The target is a STAS/SEC14 domain-containing protein from a Verrucomicrobiota bacterium: MMNPEPIEYTLRSYPRFPRYWYYPKFRLATWHPTGVLTDAVADQIIEFIEMQEHDQDELFDRYTDFSGLTKVRLKVNHIFEIARRRRSAREPVNSAFFADQPVTLSIAKMYEGLMERAMITVRVFEKRETAAEWLDVPLQILYPPSKKK

The starting binder is an antibody Fv: VH: EVQLQESGPSLVKPSQTLSLTCSVTGDSVSRKIWSWIRKFPGNKLEYMGYIHNSGVTVYHPSLKSRISITRDTSKNQYYLQLNSVTTEDTATYYCASIRLDVWGAGTTVTVSS VL: DIVLTQSPATLSVTPGDSVSLSCRASQSRNNRKHWYQQKSHESPRLLIKYVKILESGIPSRFSGSGSGTDFTLSINSVETEDFGMYFCQQEKHSLRTFGGGTKLEIK

Co-folded model of the target and the binder:
Amino acid sequence: MMNPEPIEYTLRSYPRFPRYWYYPKFRLATWHPTGVLTDAVADQIIEFIEMQEHDQDELFDRYTDFSGLTKVRLKVNHIFEIARRRRSAREPVNSAFFADQPVTLSIAKMYEGLMERAMITVRVFEKRETAAEWLDVPLQILYPPSKKK
Amino acid sequence: EVQLQESGPSLVKPSQTLSLTCSVTGDSVSRKIWSWIRKFPGNKLEYMGYIHNSGVTVYHPSLKSRISITRDTSKNQYYLQLNSVTTEDTATYYCASIRLDVWGAGTTVTVSS
Amino acid sequence: DIVLTQSPATLSVTPGDSVSLSCRASQSRNNRKHWYQQKSHESPRLLIKYVKILESGIPSRFSGSGSGTDFTLSINSVETEDFGMYFCQQEKHSLRTFGGGTKLEIK
């Protein structure tokens, strides 16, 4: 199935966060990290998302794709600290995590539980298709955008 | 404090282009997202579309072939253009912020021969 | 397209009554559902955002509730200034639609 018509498909990329994109039409930010997810990497993306929340005039949903990670080096206590920090969000948004490996799935599920009843609704998906249904977006945008100039 | 004010003709002939201006004070037209909404006789509201602070526009599907929303940052204004109007486009037109918490006073446009 | 169905179309009450206005979305279960009041010769005024969050400056007699596709505006002890039109509105990404309205009028 085609995504929305090409002329309606607007995408922003960010030089500081090359694996992070924003789709204005869908009010969706996507992040596709690769390599090792450390406490520092997690802090950097959280800071960037909070900056976007401050700068943007309207709410946006989030999609985090853990399928490109080769290793997770997050401390459990740090995940608790992130959840406590993110529970202070004031407006309702959805945050979908895609995780297709046992370790990443376990980490995402821990975060989902810690965020229970928060204003940010966190859900974890083992298939991109079910994440796309939940976010109500075309499946194609849940893959990293194709390379081009 | 943000204020919005619509201006433009009150009467437009069928097949012509309806052009409206929204003057924004108290905020920058280029820093926020701005909307056009209309209210038909009989109290039906229709969200027409918006212009994003990046300049990207999004339109209601039923209007996409006829509508254009633009802006002029030097005048701090944004605009509605609706082509090929019919009597069914008779309505009160409002400009508003994207959160629809700030609205202009509205301007009534009649499309009639 | 998402259709919002408001009921009743008209609600006649005496000041002091408590009332509920209903809105049902044909689809979309998200919480981006809002309520507006419009009195004669005025612009719409945001009352409730995101189903149940009261907009700043709106009296506490107004409240919102709902889940899934059904959501409700409640007014506890209607006052004379509350009479007018009430619209529900939804957002699904960039798509925004309004309900057909409920007229709240004095009996």

Binder residues are marked HC (heavy chain) or LC (light chain) and numbered sequentially along each chain; unmarked residues belong to the target. The site is highly charged. The HC meets an acidic loop at Asp57 and Glu58, while the LC covers Lys25 to Arg27, Leu59 and Pro92 and forms salt bridges with Arg27, Glu58, Asp61 and Asp136.

All structures, and all verdicts on whether binding rises, falls or holds, come from computation rather than measurement. Each trial modifies the reference, the best design so far.

Q: HC Val56 grazes Thr10, and HC Arg99 hydrogen-bonds to the Asp57 backbone and forms a salt bridge with Glu91. What follows from HC Val56Asn with HC Arg99Lys?

A: A large predicted loss, with no reliable binding pose. Lysine keeps the charge but has less reach than arginine, though either substitution could be responsible.

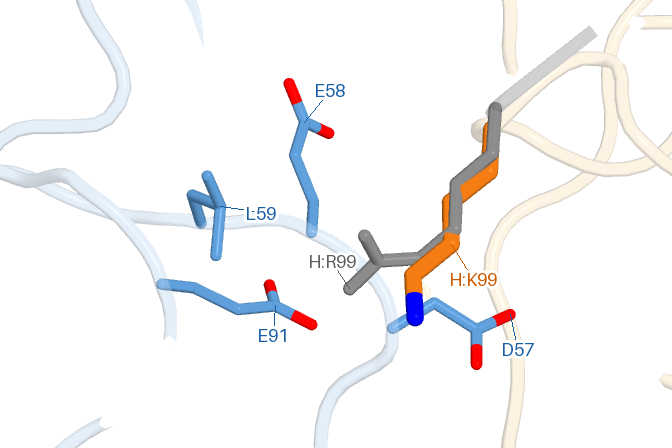
HC Arg99Lys near Asp57 and Glu91, with the old side chain gray, the new one orange and target residues blue. Only one of the repeated predictions is pictured each time, with dashes for its possible hydrogen bonds; some don't hold up in repeat predictions, and the text doesn't count them.

Q: LC His93 lies against Phe26 and Asp136 and hydrogen-bonds to the backbone there. How does LC His93Tyr fare alongside HC Arg99Leu?

A: The pair ranks far lower and finds no dependable placement. Leucine cannot make side-chain hydrogen bonds, and tyrosine may be too large for its spot.

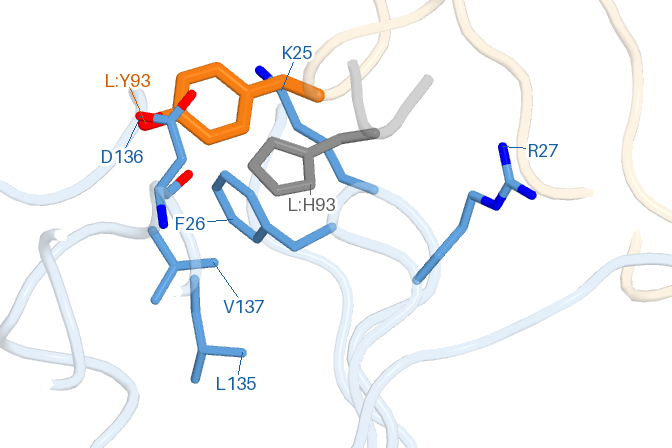
LC His93Tyr, laid onto the reference pose, near Phe26 and Asp136.

Q: HC His52 has no steady contact, while LC Arg96 pairs with Glu58 but sits near the like-charged Arg27. What about HC His52Tyr with LC Arg96Asp?

A: This is computed to be strongly unfavorable, and the pose becomes uncertain. Aspartate might suit Arg27, but it could also repel Glu58.

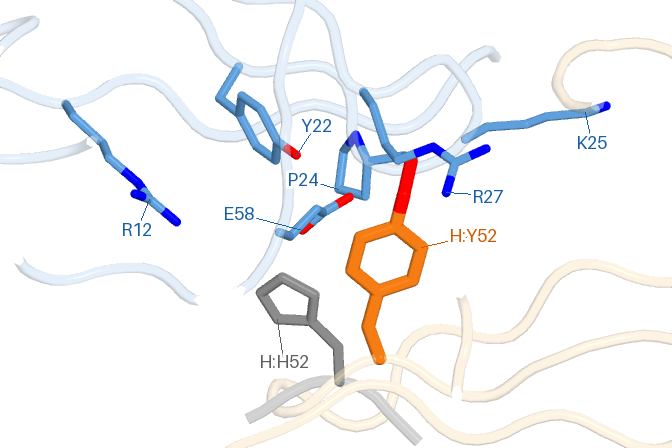
HC His52Tyr near Tyr22, Pro24 and Glu58.

Q: Suppose LC Arg96Asp is paired instead with HC Val56Leu, enlarging the residue that brushes Thr10?

A: It is expected to hurt badly, again leaving no credible pose. Suspicion falls on the shared charge reversal, though it is never tested alone.

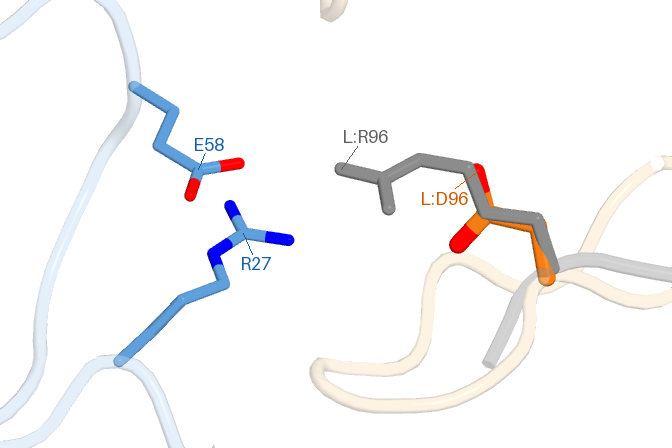
LC Arg96Asp, laid onto the reference pose, with Arg27 and Glu58.

Q: HC Ile33 and HC Ile98 both rest against Asp57 and Glu58, and the HC Ile33 backbone hydrogen-bonds to Asp57. What do HC Ile33Ser and HC Ile98Thr do?

A: They bring a predicted gain and enter the reference. HC Ser33 keeps the backbone bond, and HC Thr98 still touches Asp57. HC Tyr50 now hydrogen-bonds to Glu58, which loses its salt bridge with LC Arg96, while HC His52 settles against Tyr22 and HC Val56 against Pro24. Small hydroxyl side chains probably suit the acidic loop better than bulky hydrocarbons, but the credit is shared.

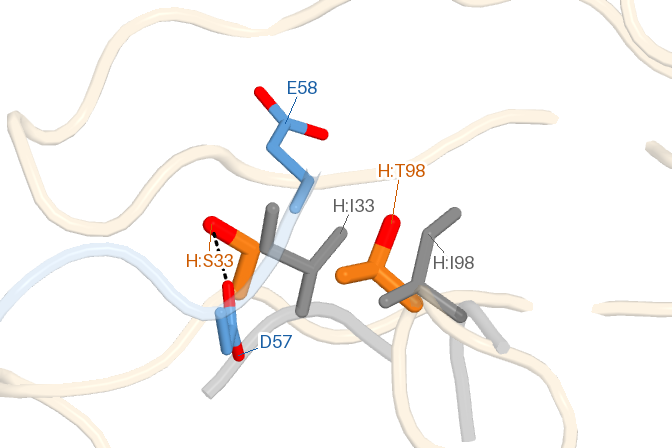
HC Ile33Ser and HC Ile98Thr beside Asp57 and Glu58.

Q: HC Tyr50 hydrogen-bonds to Glu58 and the Pro24 backbone, and HC His52 leans on Tyr22 and Pro24. How do HC Tyr50Trp and HC His52Trp compare?

A: They rank far lower, with no convincing complex. Two indole rings may overcrowd this patch, and the tyrosine hydroxyl is gone.

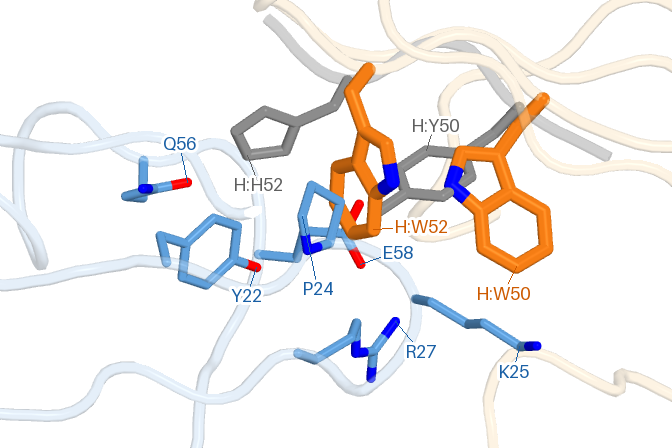
HC Tyr50Trp and HC His52Trp near Tyr22, Pro24 and Glu58.

Q: HC Ser33 binds Asp57 through its backbone. LC Ser94 hydrogen-bonds to the backbones of Pro24 and Lys25 and nestles against Lys25 and Arg27. What comes of HC Ser33Val with LC Ser94Asn?

A: The predicted loss is large, and the pose is unresolved. Valine returns hydrocarbon to the acidic loop, and asparagine may not fit the serine's close quarters.

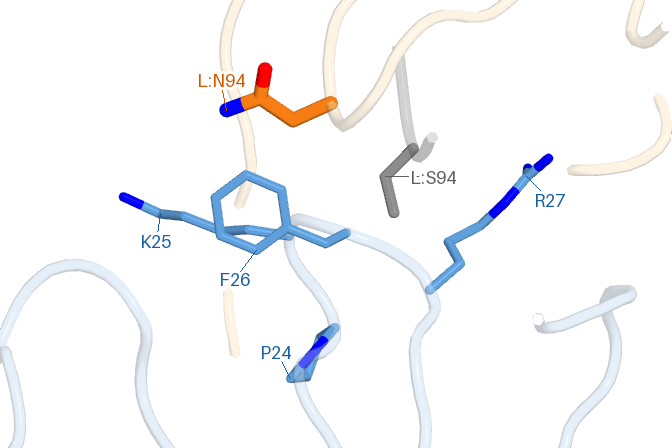
LC Ser94Asn beside Pro24, Lys25 and Arg27.

Q: LC Arg32 forms a salt bridge with Asp61, close to the positive Arg27. What is the effect of LC Arg32Lys alone?

A: It is computed to be unfavorable. The salt bridge survives and the close approach to Arg27 disappears, yet HC Val58 loses contact with Pro24, LC Asn31 with Pro92, and LC Ser94 with Arg27. Arginine's shape may help seat the wider interface in a way that charge alone does not.

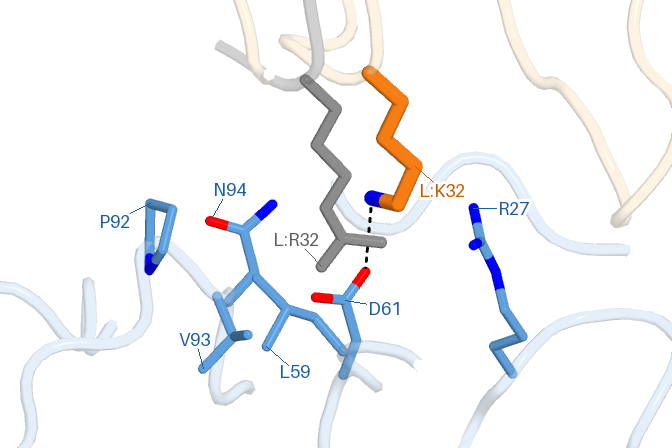
LC Arg32Lys with Arg27, Asp61 and Pro92.

Q: HC Arg99 lies against Asp57, bonds to its backbone and reaches Glu91. What happens with HC Arg99Asn by itself?

A: Predicted binding is essentially unchanged, and the reference stays. Asparagine keeps the bond to the Asp57 backbone, while the salt bridge goes, along with some contacts at Pro24 and Lys25. The Glu91 bridge therefore looks dispensable, so lost reach to it is a weak explanation for the earlier lysine result.

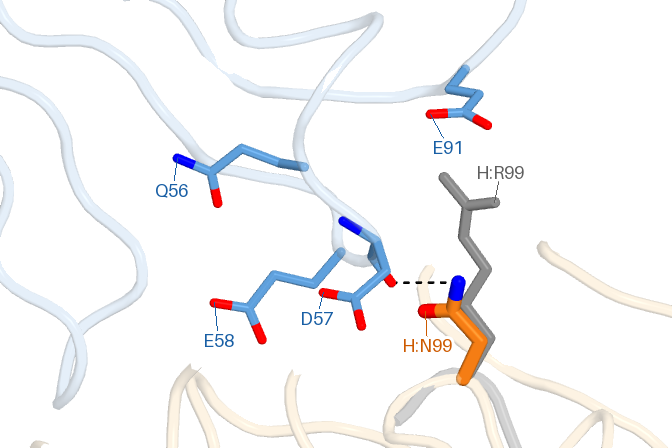
HC Arg99Asn with Asp57 and Glu91.

Q: HC Tyr50 bonds to Pro24 and Glu58, and LC Ser94 to Pro24 and Lys25. Where does HC Tyr50Phe with LC Ser94Lys land?

A: It ranks far lower, without a trustworthy pose. Both hydroxyls are removed, and a long positive side chain arrives beside Lys25 and Arg27. Either change could be costly.

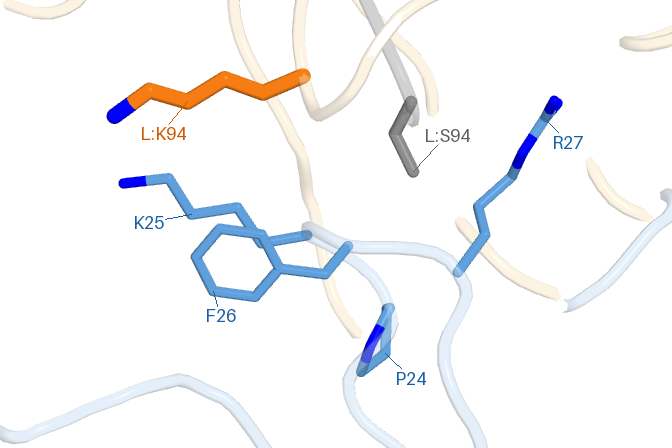
LC Ser94Lys, laid onto the reference pose, near Lys25 and Arg27.

Q: What if HC Arg99Asn, beside Asp57, is combined with LC Ser94Pro, at the backbone contact with Lys25?

A: The combination is expected to hurt greatly, and no clear pose emerges. Since the asparagine alone is neutral, proline is the likely cause. It has neither a hydroxyl nor a backbone NH to donate, and it constrains the loop.

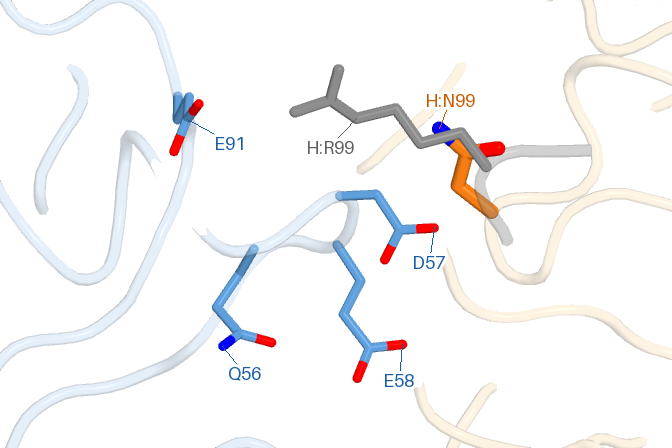
HC Arg99Asn near Asp57, Glu58 and Glu91.

Q: HC Ser54 touches Arg12, and HC Arg99 spans Asp57 and Glu91. How does the design respond to HC Ser54Tyr and HC Arg99Tyr?

A: With a large predicted loss and no settled placement. A rigid ring may fit poorly at either position.

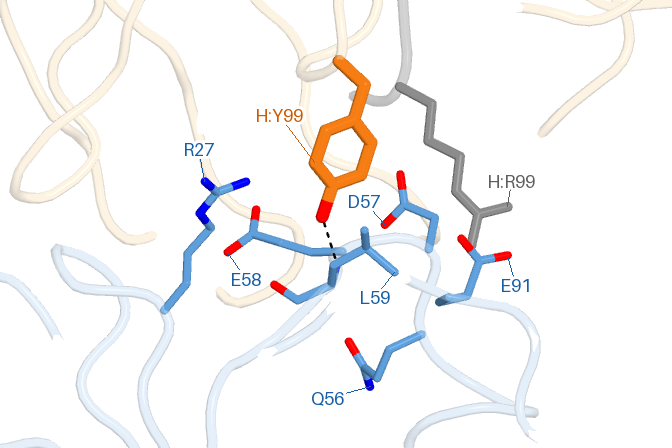
HC Arg99Tyr among Asp57, Leu59 and Glu91.

Q: LC His93 contacts Phe26 and Asp136, next to LC Ser94 on Pro24 and Lys25. What is the result of LC His93Arg with LC Ser94Gln?

A: It is computed to be highly unfavorable, with the pose in doubt. Arginine could in principle pair with Asp136, but two longer side chains may push this loop off the target backbone.

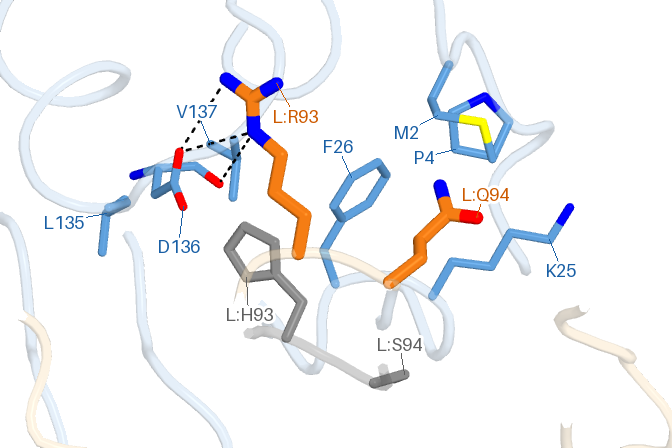
LC His93Arg and LC Ser94Gln near Lys25, Phe26 and Asp136.

Q: In this reference, LC Arg96 simply sits near Arg27, with no salt bridge. What does LC Arg96Gln do together with HC Arg99Tyr, at Asp57 and Glu91?

A: The variant ranks far lower and cannot be placed reliably. Removing an apparent repulsion does not rescue it, though the tyrosine could account for the loss.

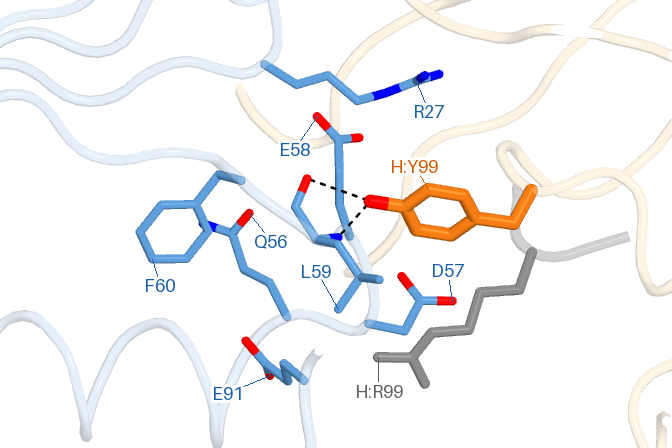
HC Arg99Tyr near Asp57, Glu58 and Glu91.

Q: LC Tyr50 rests on Leu59 and Pro92, while LC His93 bonds to Phe26, Arg27 and Asp136. What about LC Tyr50Phe with LC His93Gly?

A: The pair is expected to help and becomes part of the reference. Phenylalanine keeps the same nonpolar contacts, so the hydroxyl seems unnecessary. Glycine only skims Lys25 to Arg27, LC Lys92 loses its salt bridge with Asp136, and packing at Asp57 and Pro92 thins elsewhere. The contacts do not explain the gain; glycine may relieve loop strain, but neither substitution is isolated.

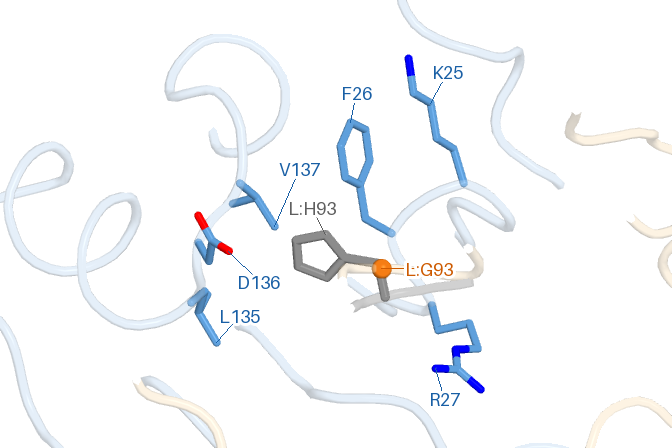
LC His93Gly near Lys25, Phe26, Arg27 and Asp136.

Q: HC Asn53 makes only glancing contact with Asp55, Gln56 and Asp57. What does HC Asn53Lys bring?

A: It ranks higher and is carried forward. Lysine hydrogen-bonds to Gln52 on a target helix. HC Ser54 gains contact with Thr10, HC Val56 with Glu8, and HC Thr98 with Glu58, while HC His52 gives up a bond to Gln56. The extra reach probably helps, as may a positive charge near this acidic stretch.

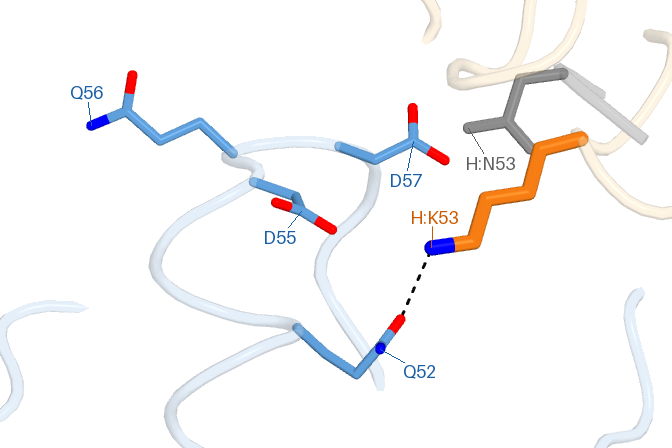
HC Asn53Lys with Gln52, Asp55 and Asp57.

Q: HC Arg99 now touches Leu59 as well as Asp57 and Glu91, and LC Arg96 remains near Arg27. How do HC Arg99Thr and LC Arg96Gly fare?

A: They give a large predicted loss. Threonine scarcely reaches Asp57 and Glu58, and glycine has no steady contact. Despite new contacts at Ile7 and Arg27, packing against Glu58, Thr10 and Glu8 is lost. The missing bond to the Asp57 backbone may matter, or LC Arg96 may have a supporting role that its contacts do not reveal.

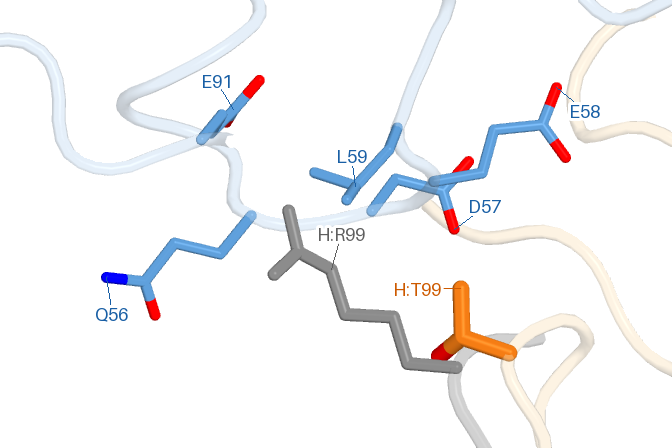
HC Arg99Thr near Asp57, Leu59 and Glu91.

The best design carries HC Ile33Ser, HC Asn53Lys, HC Ile98Thr, LC Tyr50Phe and LC His93Gly. It ranks far higher than the start, with a confidently predicted interface: VH: EVQLQESGPSLVKPSQTLSLTCSVTGDSVSRKSWSWIRKFPGNKLEYMGYIHKSGVTVYHPSLKSRISITRDTSKNQYYLQLNSVTTEDTATYYCASTRLDVWGAGTTVTVSS VL: DIVLTQSPATLSVTPGDSVSLSCRASQSRNNRKHWYQQKSHESPRLLIKFVKILESGIPSRFSGSGSGTDFTLSINSVETEDFGMYFCQQEKGSLRTFGGGTKLEIK

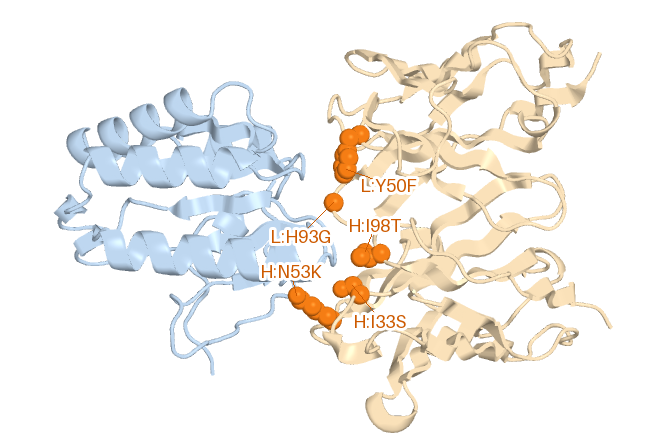
The final complex, with the target pale blue, the binder pale orange and the substituted side chains as orange spheres.

What does this target want from a binder? At Asp57 and Glu58, the predictions favor small polar residues, HC Ser33 and HC Thr98, with hydrogen bonds to Glu58 from HC Tyr50 and HC His52. HC position 99 appears to need a donor that fits against the Asp57 backbone, as arginine and asparagine do. HC Lys53 extends the interface to Gln52.

Along Pro24 to Arg27, they favor a compact loop of LC Gly93 and LC Ser94, with LC Glu91 pairing with Arg27. Leu59 and Pro92 suit the nonpolar ring of LC Phe50, and Asp61 is better served by arginine than lysine at LC position 32.

The predictions argue against proline at LC position 94. Less certainly, since the evidence comes from paired substitutions, they argue against larger side chains at LC positions 93 and 94, bigger rings at HC positions 50 and 52, tyrosine at HC position 99, and replacing LC Arg96 merely because it sits near a like charge.